# Antibody Fv variants against a DUF4286 family protein

The target is a DUF4286 family protein from Ignavibacteriota.

Target sequence: MIRYNVSVSVPQDLVGEWESWMREKHIADVVATGKFISAQLWRVLEPESADSVQFSVEYTAENLAEYEEYRAKYAPALQADHTTIFGTRVTASRRVLSEIQQW

Starting Fv, numbered sequentially along each chain: VH: EVQLVQSGAEVKKPGASVKVSCKASGYTFTKYMMSWVRQAPGQRLEWMGYIIRNDSMIKYNEKFTGRVTITRDTSASTAYMELSSLRSEDTAVYYCARTRPIVKDEDEDDGEYWGQGTLVTVSS VL: DIQMTQSPSSLSASVGDRVTITCRASQDVGKRLNWYQQKPGKAPKLLLYYASNLQSGVPSRFSGSGSGTDYTLTISSLQPEDFATYFCQQNLGSSYTFGGGTKVEIK

A model of the two together, with the target as the first chain:
């Protein structure tokens, strides 16, 4: 299993709009590509930030090839959608993880 | 060959419900989203909602909140749209569609496919 | 919801004419804009997606352009089979919305 993690920093005044659009539209679009089998949206409780709320969006792909196809073929358009609505005020960083072991 | 075949035309009285079926073939049913769209006579198309890979990923147009239910039976490769508390302005042709994902990709084999439409007439 | 406004509502043209149809969104839709053709009694047919990408099997006389709020469908040389209603659709917002359509009639 491959985990695609998007860590997102959202200014307080945009949290409502960002969370709604993610829940109602964007995450569904990402899953609809067929490259991920599941998605989760998490609010980061610690550490806190004074001016922003941190979120973690976690997508699960069956294997690295599915993620790589997502990145090559689908990610540019989907990331552009986010930028169109939120510009540069919402920032994101990304990691791709392979599970070593589960207990 | 991808096909979407909808249930036949229906005549309903105000206050009733209607459930339109959409049987899919020619593709992996659970891999793609299914959208529901209606068109009243002489009017623009209206998106009603969709269901995708995960049954918890259902989105409705807020205009229909509380009246529309979108479901599917994956073992029968069939999607359903049920509209309750019918009014005369709900008279329309109802379509199911396997719409393109958001994809901008020359190699994508996914076309967009629409059912033939189901006329629902609401009259007293 | 993002409102979609098309113009003109109808037009008449001759076979071989260049036809241009416009669509304006109430906000930037980031090229998340489709064009459809619909003939009487038929389901809509996707012509263009992501503003300008031609759907497989659609003749190359159809093209799309635009960005932000303003988008254009062009038919470079109108054919008899192009008599139909054309409409745009945005899919950036939480709800998909459609334009009111442009009816193309052949003189």
């Amino acid at each position: 299993m491959i985990r695609y993690n998007v860590s997102v920093s959202v200014p307080q005044d945009l949290v409502g709009e960002w969370e709604s659009w993610m829940r109602e539209k964007h995450i569904a679009d990402v899953v609809a590509t067929g490259k991920f089998i599941s998605a989760q949206l998490w609010r980061v409780l610690e550490p806190e930030s004074a001016d922003s709320v941190q979120f973690s969006v976690e997508y699960t792909a069956e294997n690295l090839a599915e993620y790589e196809e997502y990145r090559a073929k689908y990610a540019p358009a989907l990331q552009a959608d986010h930028t169109t609505i939120f510009g540069t005020r919402v920032t994101a960083s990304r990691r791709v993880l392979s599970e070593i072991q589960q207990w | 060959e991808v096909q979407l075949v909808q249930s036949g035309a229906e005549v309903k009285k105000p206050g009733a419900s209607v459930k339109v079926s959409c049987k899919a073939s020619g593709y992996t049913f659970t891999k793609y989203m299914m959208s529901w769209v209606r068109q009243a006579p002489g009017q623009r198309l209206e998106w009603m909602g969709y269901i995708i890979r995960n049954d918890s990923m259902i989105k409705y147009n807020e205009k229909f909140t509380g009246r529309v239910t979108i479901t599917r039976d994956t073992s029968a490769s069939t999607a359903y749209m049920e509209l309750s508390s019918l009014r005369s302005e709900d008279t329309a042709v109802y379509y199911c569609a396997r719409t393109r994902p958001i994809v901008k990709d020359e190699d994508e084999d996914d076309g967009e496919y629409w059912g033939q439409g189901t006329l629902v007439t609401v009259s007293s | 919801d993002i409102q979609m406004t098309q113009s003109p509502s109808s037009l008449s043209a001759s076979v071989g004419d260049r036809v241009t149809i416009t669509c304006r969104a109430s906000q930037d839709v980031g090229k998340r804009l489709n064009w459809y053709q619909q003939k009487p009694g038929k389901a809509p047919k996707l012509l263009l997606y992501y503003a300008s990408n031609l759907q497989s099997g659609v003749p190359s006389r159809f093209s799309g352009s635009g960005s932000g709020t303003d988008y254009t469908l062009t038919i470079s040389s109108l054919q008899p089979e192009d008599f139909a209603t054309y409409f745009c659709q945005q899919n950036l917002g939480s709800s998909y919305t459609f334009g009111g359509g442009t009816k193309v009639e052949i003189k």

All structures and binding effects described here are computed rather than measured.

Step 1. VL Gly30Thr renders the binder far less sticky toward the target in the prediction. Gly30, in CDR-L1, only grazes target Thr84, and the variant yields no reliable bound structure. There may be too little room for a branched side chain.

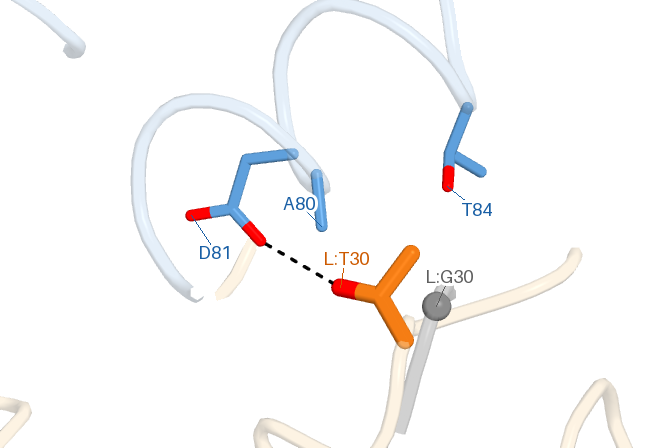
VL Gly30Thr with target Ala80, Asp81 and Thr84; in the close-ups, old side chains are gray, new ones orange and target residues blue. In every panel, a dashed line is a polar contact in that particular model; the text follows the consensus of the predictions, so the two can differ.

Step 2. With VH Val103Gly, the binder is predicted to grip the target better, and the change is kept. Valine at this CDR-H3 position rests against target Tyr74, whereas glycine only brushes Ala32, Thr33 and Tyr74. Lighter contact does not explain the gain, though glycine may let the loop settle more easily.

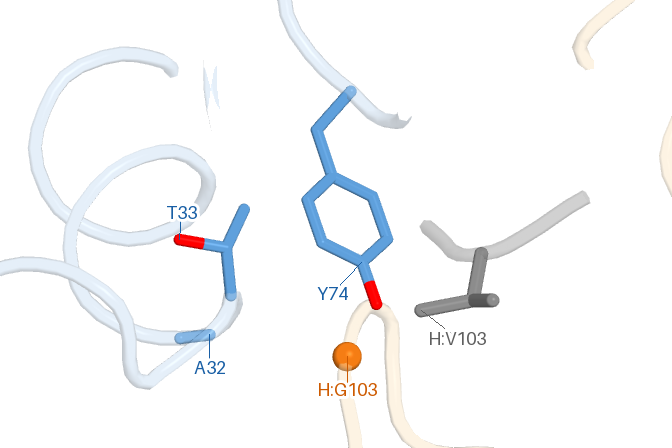
VH Val103Gly with target Ala32, Thr33 and Tyr74, the old binder superposed on the new pose.

Step 3. The VH Arg53Glu substitution sharply reduces predicted affinity. Arg53, in CDR-H2, lightly touches target Val31 and Gly34, and with glutamate the complex cannot be placed with confidence. A negative charge may be unwelcome on this acidic target.

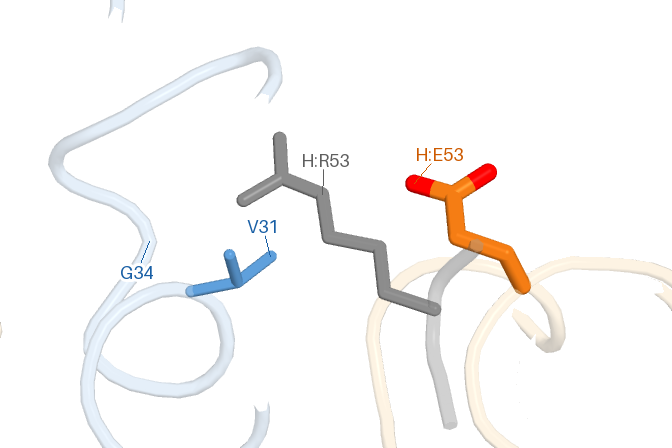
VH Arg53Glu with target Val31 and Gly34, the variant superposed on the earlier design's pose.

Step 4. Following VL Leu92Asn, predicted affinity falls below that of the best design so far. Leu92, in CDR-L3, lies against target Asp81, Thr84 and Ile85 and makes a backbone hydrogen bond to Trp21. Asparagine trades these for hydrogen bonds to target Lys25, and VH Lys59 loses its packing against target Glu24. The new bonds apparently cannot replace leucine's nonpolar fit.

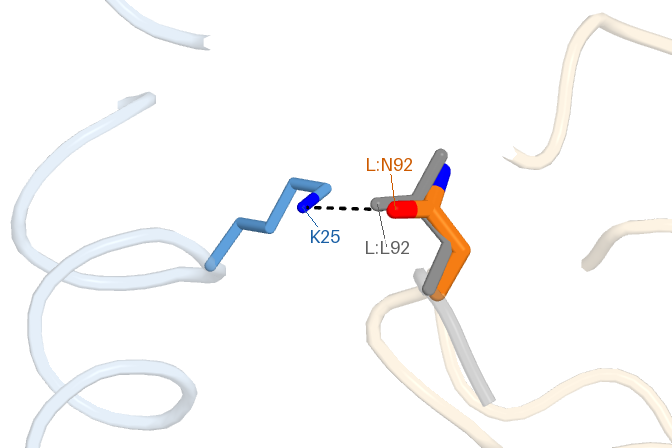
VL Leu92Asn with target Lys25, the old binder superposed on the new pose.

Step 5. VL Leu92Tyr appears unfavorable to predicted binding. Tyrosine loses leucine's packing and backbone bond and only skims target Lys25 and Ile85. Contacts shift elsewhere too, with VH Lys31 gaining a salt bridge to target Glu66. The ring probably fits this site poorly and displaces the binder.

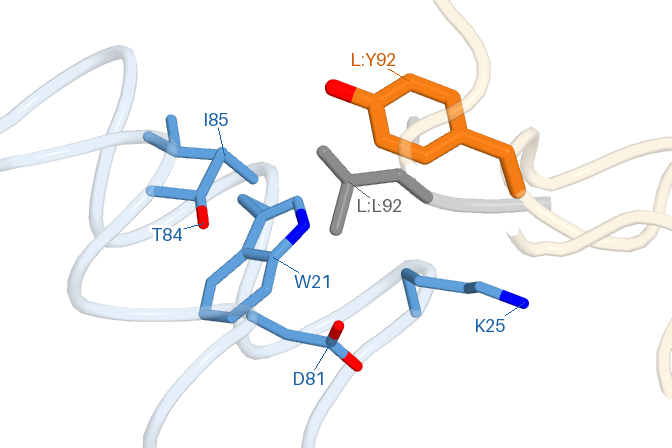
VL Leu92Tyr with target Trp21, Lys25, Asp81, Thr84 and Ile85.

Step 6. VL Gly93Phe makes the modelled binder stickier toward the target and is carried forward. Glycine has only faint contact with target Trp21 and Lys25. Phenylalanine sits against target Ile85, while neighboring VL Ser94 gains contact with target Lys25. The ring plausibly extends the nonpolar patch begun by VL Leu92.

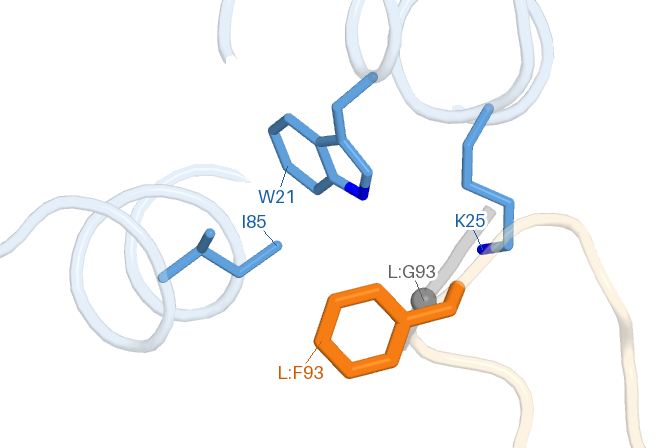
VL Gly93Phe with target Trp21, Lys25 and Ile85.

Step 7. With VL Ser94Asp, the binder is expected to grip the target much worse. Serine hydrogen-bonds to target Glu24 and lies against Glu24 and Lys25, while the variant gives no dependable complex. Aspartate would put a carboxylate beside that of Glu24, so repulsion is a likely cause.

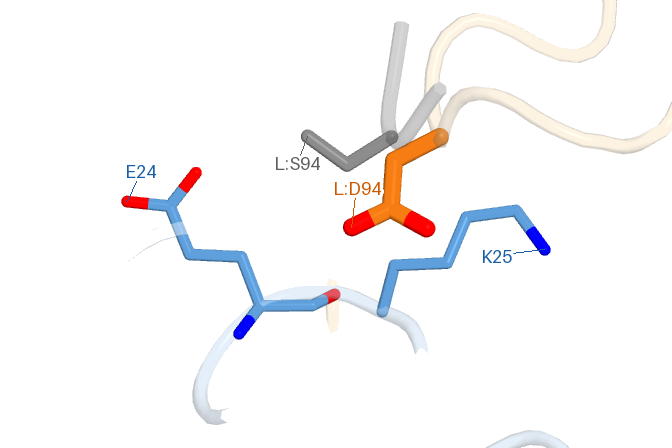
VL Ser94Asp with target Glu24 and Lys25.

Step 8. The VH Lys104Thr substitution enhances predicted affinity and is retained. Lysine leans on target Tyr74, whereas threonine contacts target Lys73 and forms a backbone-to-backbone hydrogen bond with it. VH Ile102 also reaches target Ala77, and VH Asp110 hydrogen-bonds to target Tyr74. CDR-H3 seems to sit better along this helix, although VH Asp107 now approaches the similarly charged target Glu69.

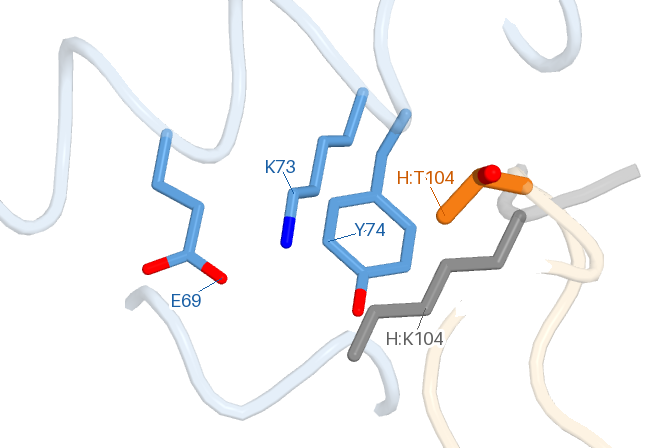
VH Lys104Thr with target Glu69, Lys73 and Tyr74.

Step 9. Following VH Ile52Val, VH Thr99Ile and VL Gln55Glu together, predicted affinity increases, and all three are kept. The smaller Val52 meets target Ala28 and Ala32, where isoleucine met Val31 and Ala32. VH Met57 gains contact with target Ala28, and VH Asp107 no longer sits close to target Glu69. Neither VH position 99 nor VL position 55 touches the target consistently, before or after. Closer seating on the helix is plausible, but no single change can be credited.

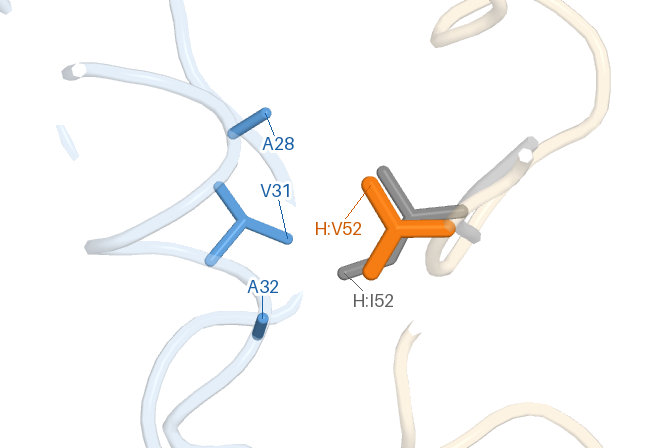
VH Ile52Val with target Ala28, Val31 and Ala32.

Step 10. VL Leu92Gln, placed in the best design so far, appears strongly unfavorable to predicted binding. Glutamine preserves the backbone bond to target Trp21 and the contact with Ile85, but loses Asp81 and Thr84. Together with the asparagine and tyrosine results, this suggests that both leucine's shape and its nonpolar character matter.

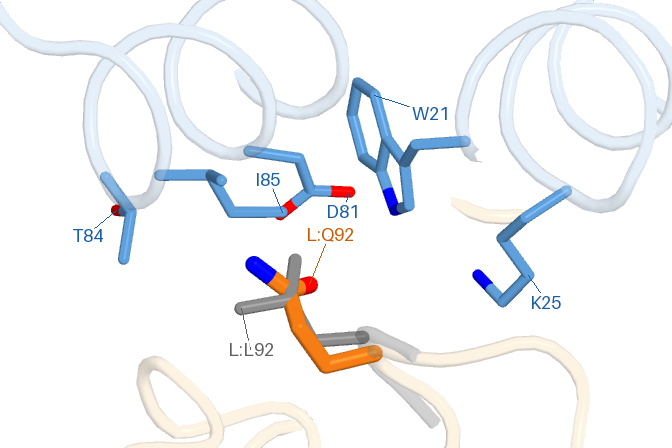
VL Leu92Gln with target Trp21, Lys25, Asp81, Thr84 and Ile85.

Step 11. VH Arg53Gln leaves the modelled binder about as sticky as before and is not adopted. Both side chains lie against target Val31 and Ile37, and glutamine adds a hydrogen bond to the Ile37 backbone. A positive charge thus seems dispensable, which points to the added negative charge as the problem with glutamate.

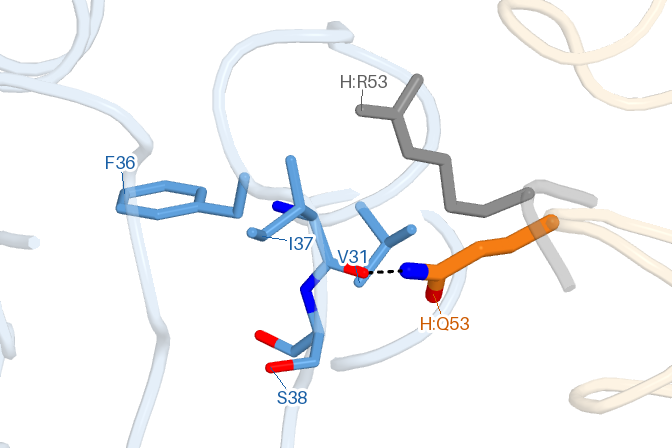
VH Arg53Gln with target Val31, Phe36, Ile37 and Ser38.

Step 12. With VH Tyr50Val, the binder is predicted to grip the target worse. Tyrosine hydrogen-bonds to the backbone of target Glu24 and covers Ala28, while valine, short and lacking a hydroxyl, makes no lasting contact. VH Met33 also loses target Ala28, and VH Lys59 its salt bridge to target Glu24. Tyr50 may therefore help position its neighbors.

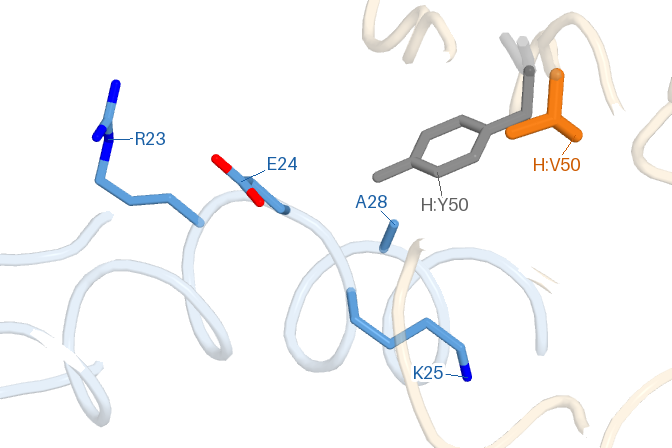
VH Tyr50Val with target Arg23, Glu24, Lys25 and Ala28.

Step 13. The combination of VH Met57Leu, VH Thr104Lys and VL Phe93Gly greatly reduces predicted affinity. Leu57 keeps target Val31 but loses Ala28, Gly93 gives up target Ile85, and VL Ser94 loses its hold on target Glu24 and Lys25. Lys104 makes the backbone bond to target Lys73, by now only grazed by Thr104, so that bond does not require threonine. Undoing two earlier gains probably contributes, but the three effects cannot be separated.

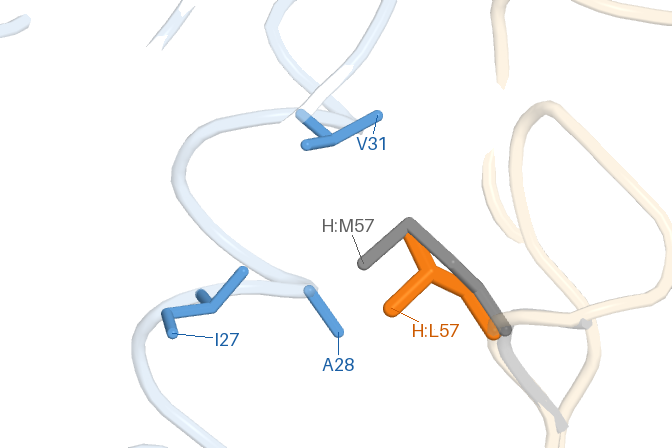
VH Met57Leu with target Ile27, Ala28 and Val31.

Step 14. Following VL Ser94Gly, predicted affinity decreases. Glycine loses serine's hydrogen bond and packing with target Glu24 and keeps only a trace of contact with Lys25. Considered with the aspartate result, this suggests a preference for a small, neutral hydrogen-bond donor.

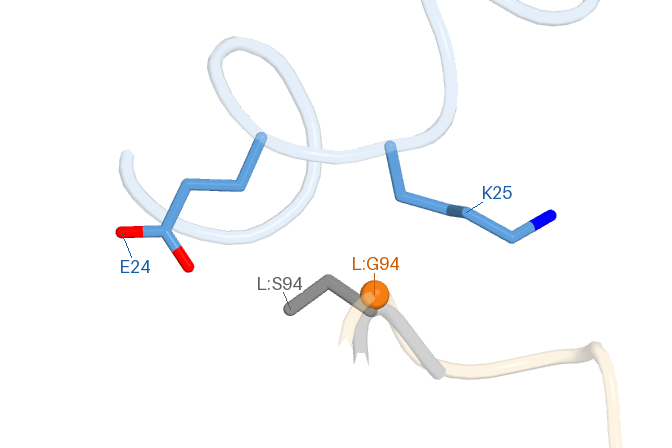
VL Ser94Gly with target Glu24 and Lys25.

Step 15. VL Gly30Ser appears unfavorable to predicted binding. Serine presses against target Thr84 and hydrogen-bonds to it, where glycine only grazes it, so the contacts do not explain the loss. Since threonine also fares poorly, the loop may need glycine's small size or backbone freedom.

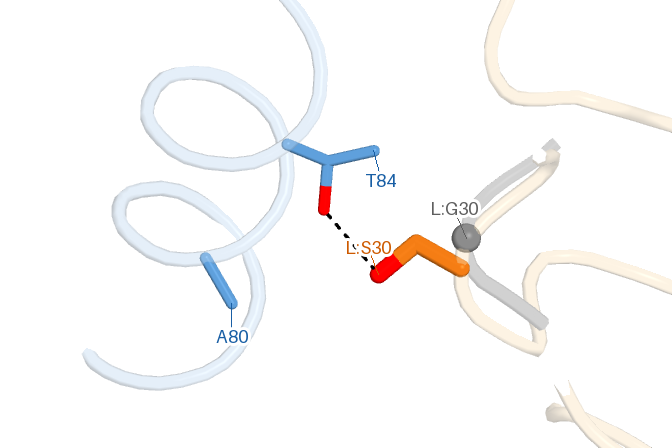
VL Gly30Ser with target Ala80 and Thr84.

Step 16. VH Tyr50Lys, VH Arg53Tyr and VH Ile102Val together render the modelled binder less sticky. Lys50 keeps the bond to the target Glu24 backbone but loses Ala28, and Tyr53 keeps target Val31 but loses Ile37. Val102 retains target Asp29 and Leu78 and adds Ala77. VL Arg32 gains a salt bridge to target Asp29, but nears target Lys25 and loses its bond to the Ala77 backbone. Thinner CDR-H2 packing may be responsible, though no change is tested alone.

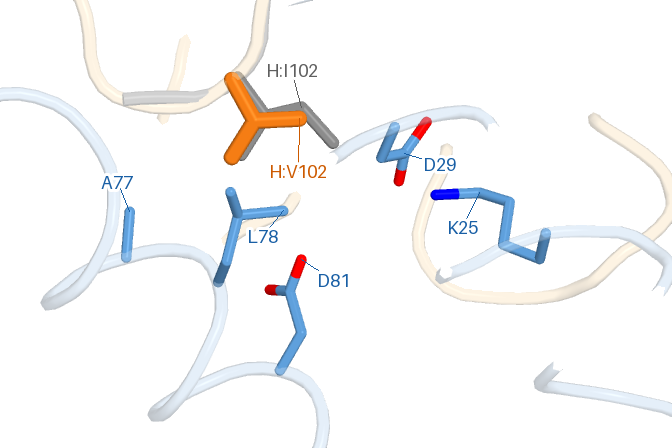
VH Ile102Val with target Lys25, Asp29, Ala77, Leu78 and Asp81.

The best design overall comes from step 9 and carries VH Ile52Val, Thr99Ile, Val103Gly and Lys104Thr with VL Gln55Glu and Gly93Phe. It is predicted to bind far better than the starting Fv, with a confidently modelled interface.

Final Fv: VH: EVQLVQSGAEVKKPGASVKVSCKASGYTFTKYMMSWVRQAPGQRLEWMGYIVRNDSMIKYNEKFTGRVTITRDTSASTAYMELSSLRSEDTAVYYCARIRPIGTDEDEDDGEYWGQGTLVTVSS VL: DIQMTQSPSSLSASVGDRVTITCRASQDVGKRLNWYQQKPGKAPKLLLYYASNLESGVPSRFSGSGSGTDYTLTISSLQPEDFATYFCQQNLFSSYTFGGGTKVEIK

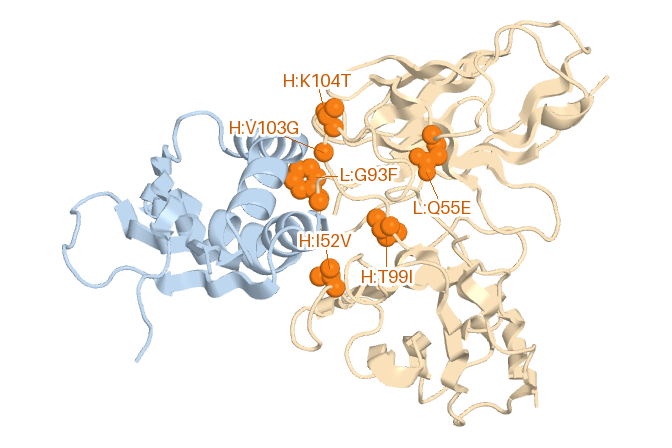
The final complex, with the target pale blue, the binder pale orange and side chains that differ from the start as orange spheres.

The predictions favor a binder that covers two helical stretches of the target, Trp21 to Thr33 and Lys73 to Ile85. On the first, target Ala28, Val31 and Ala32 take nonpolar contacts from VH Met33, Val52 and Met57. Target Glu24 is held by the long, hydrogen-bonding VH Tyr50, the positive VH Lys59 and the small, neutral VL Ser94. VH position 53, against target Val31 and Ile37, accepts arginine or glutamine.

On the second stretch, the predictions favor leucine at VL 92 and phenylalanine at VL 93, both against target Ile85. VL Arg32 pairs with target Asp81 and VH Ile102 covers target Leu78, although neither is varied alone. The adjoining CDR-H3 positions do better with smaller residues, glycine at VH 103 and threonine at VH 104.

The predictions disfavor acidic residues at VH 53 and VL 94, polar or aromatic replacements for VL Leu92, trimming VH Tyr50 or VL Ser94, and adding even a small side chain at VL Gly30. A new hydrogen bond alone does not ensure better predicted binding.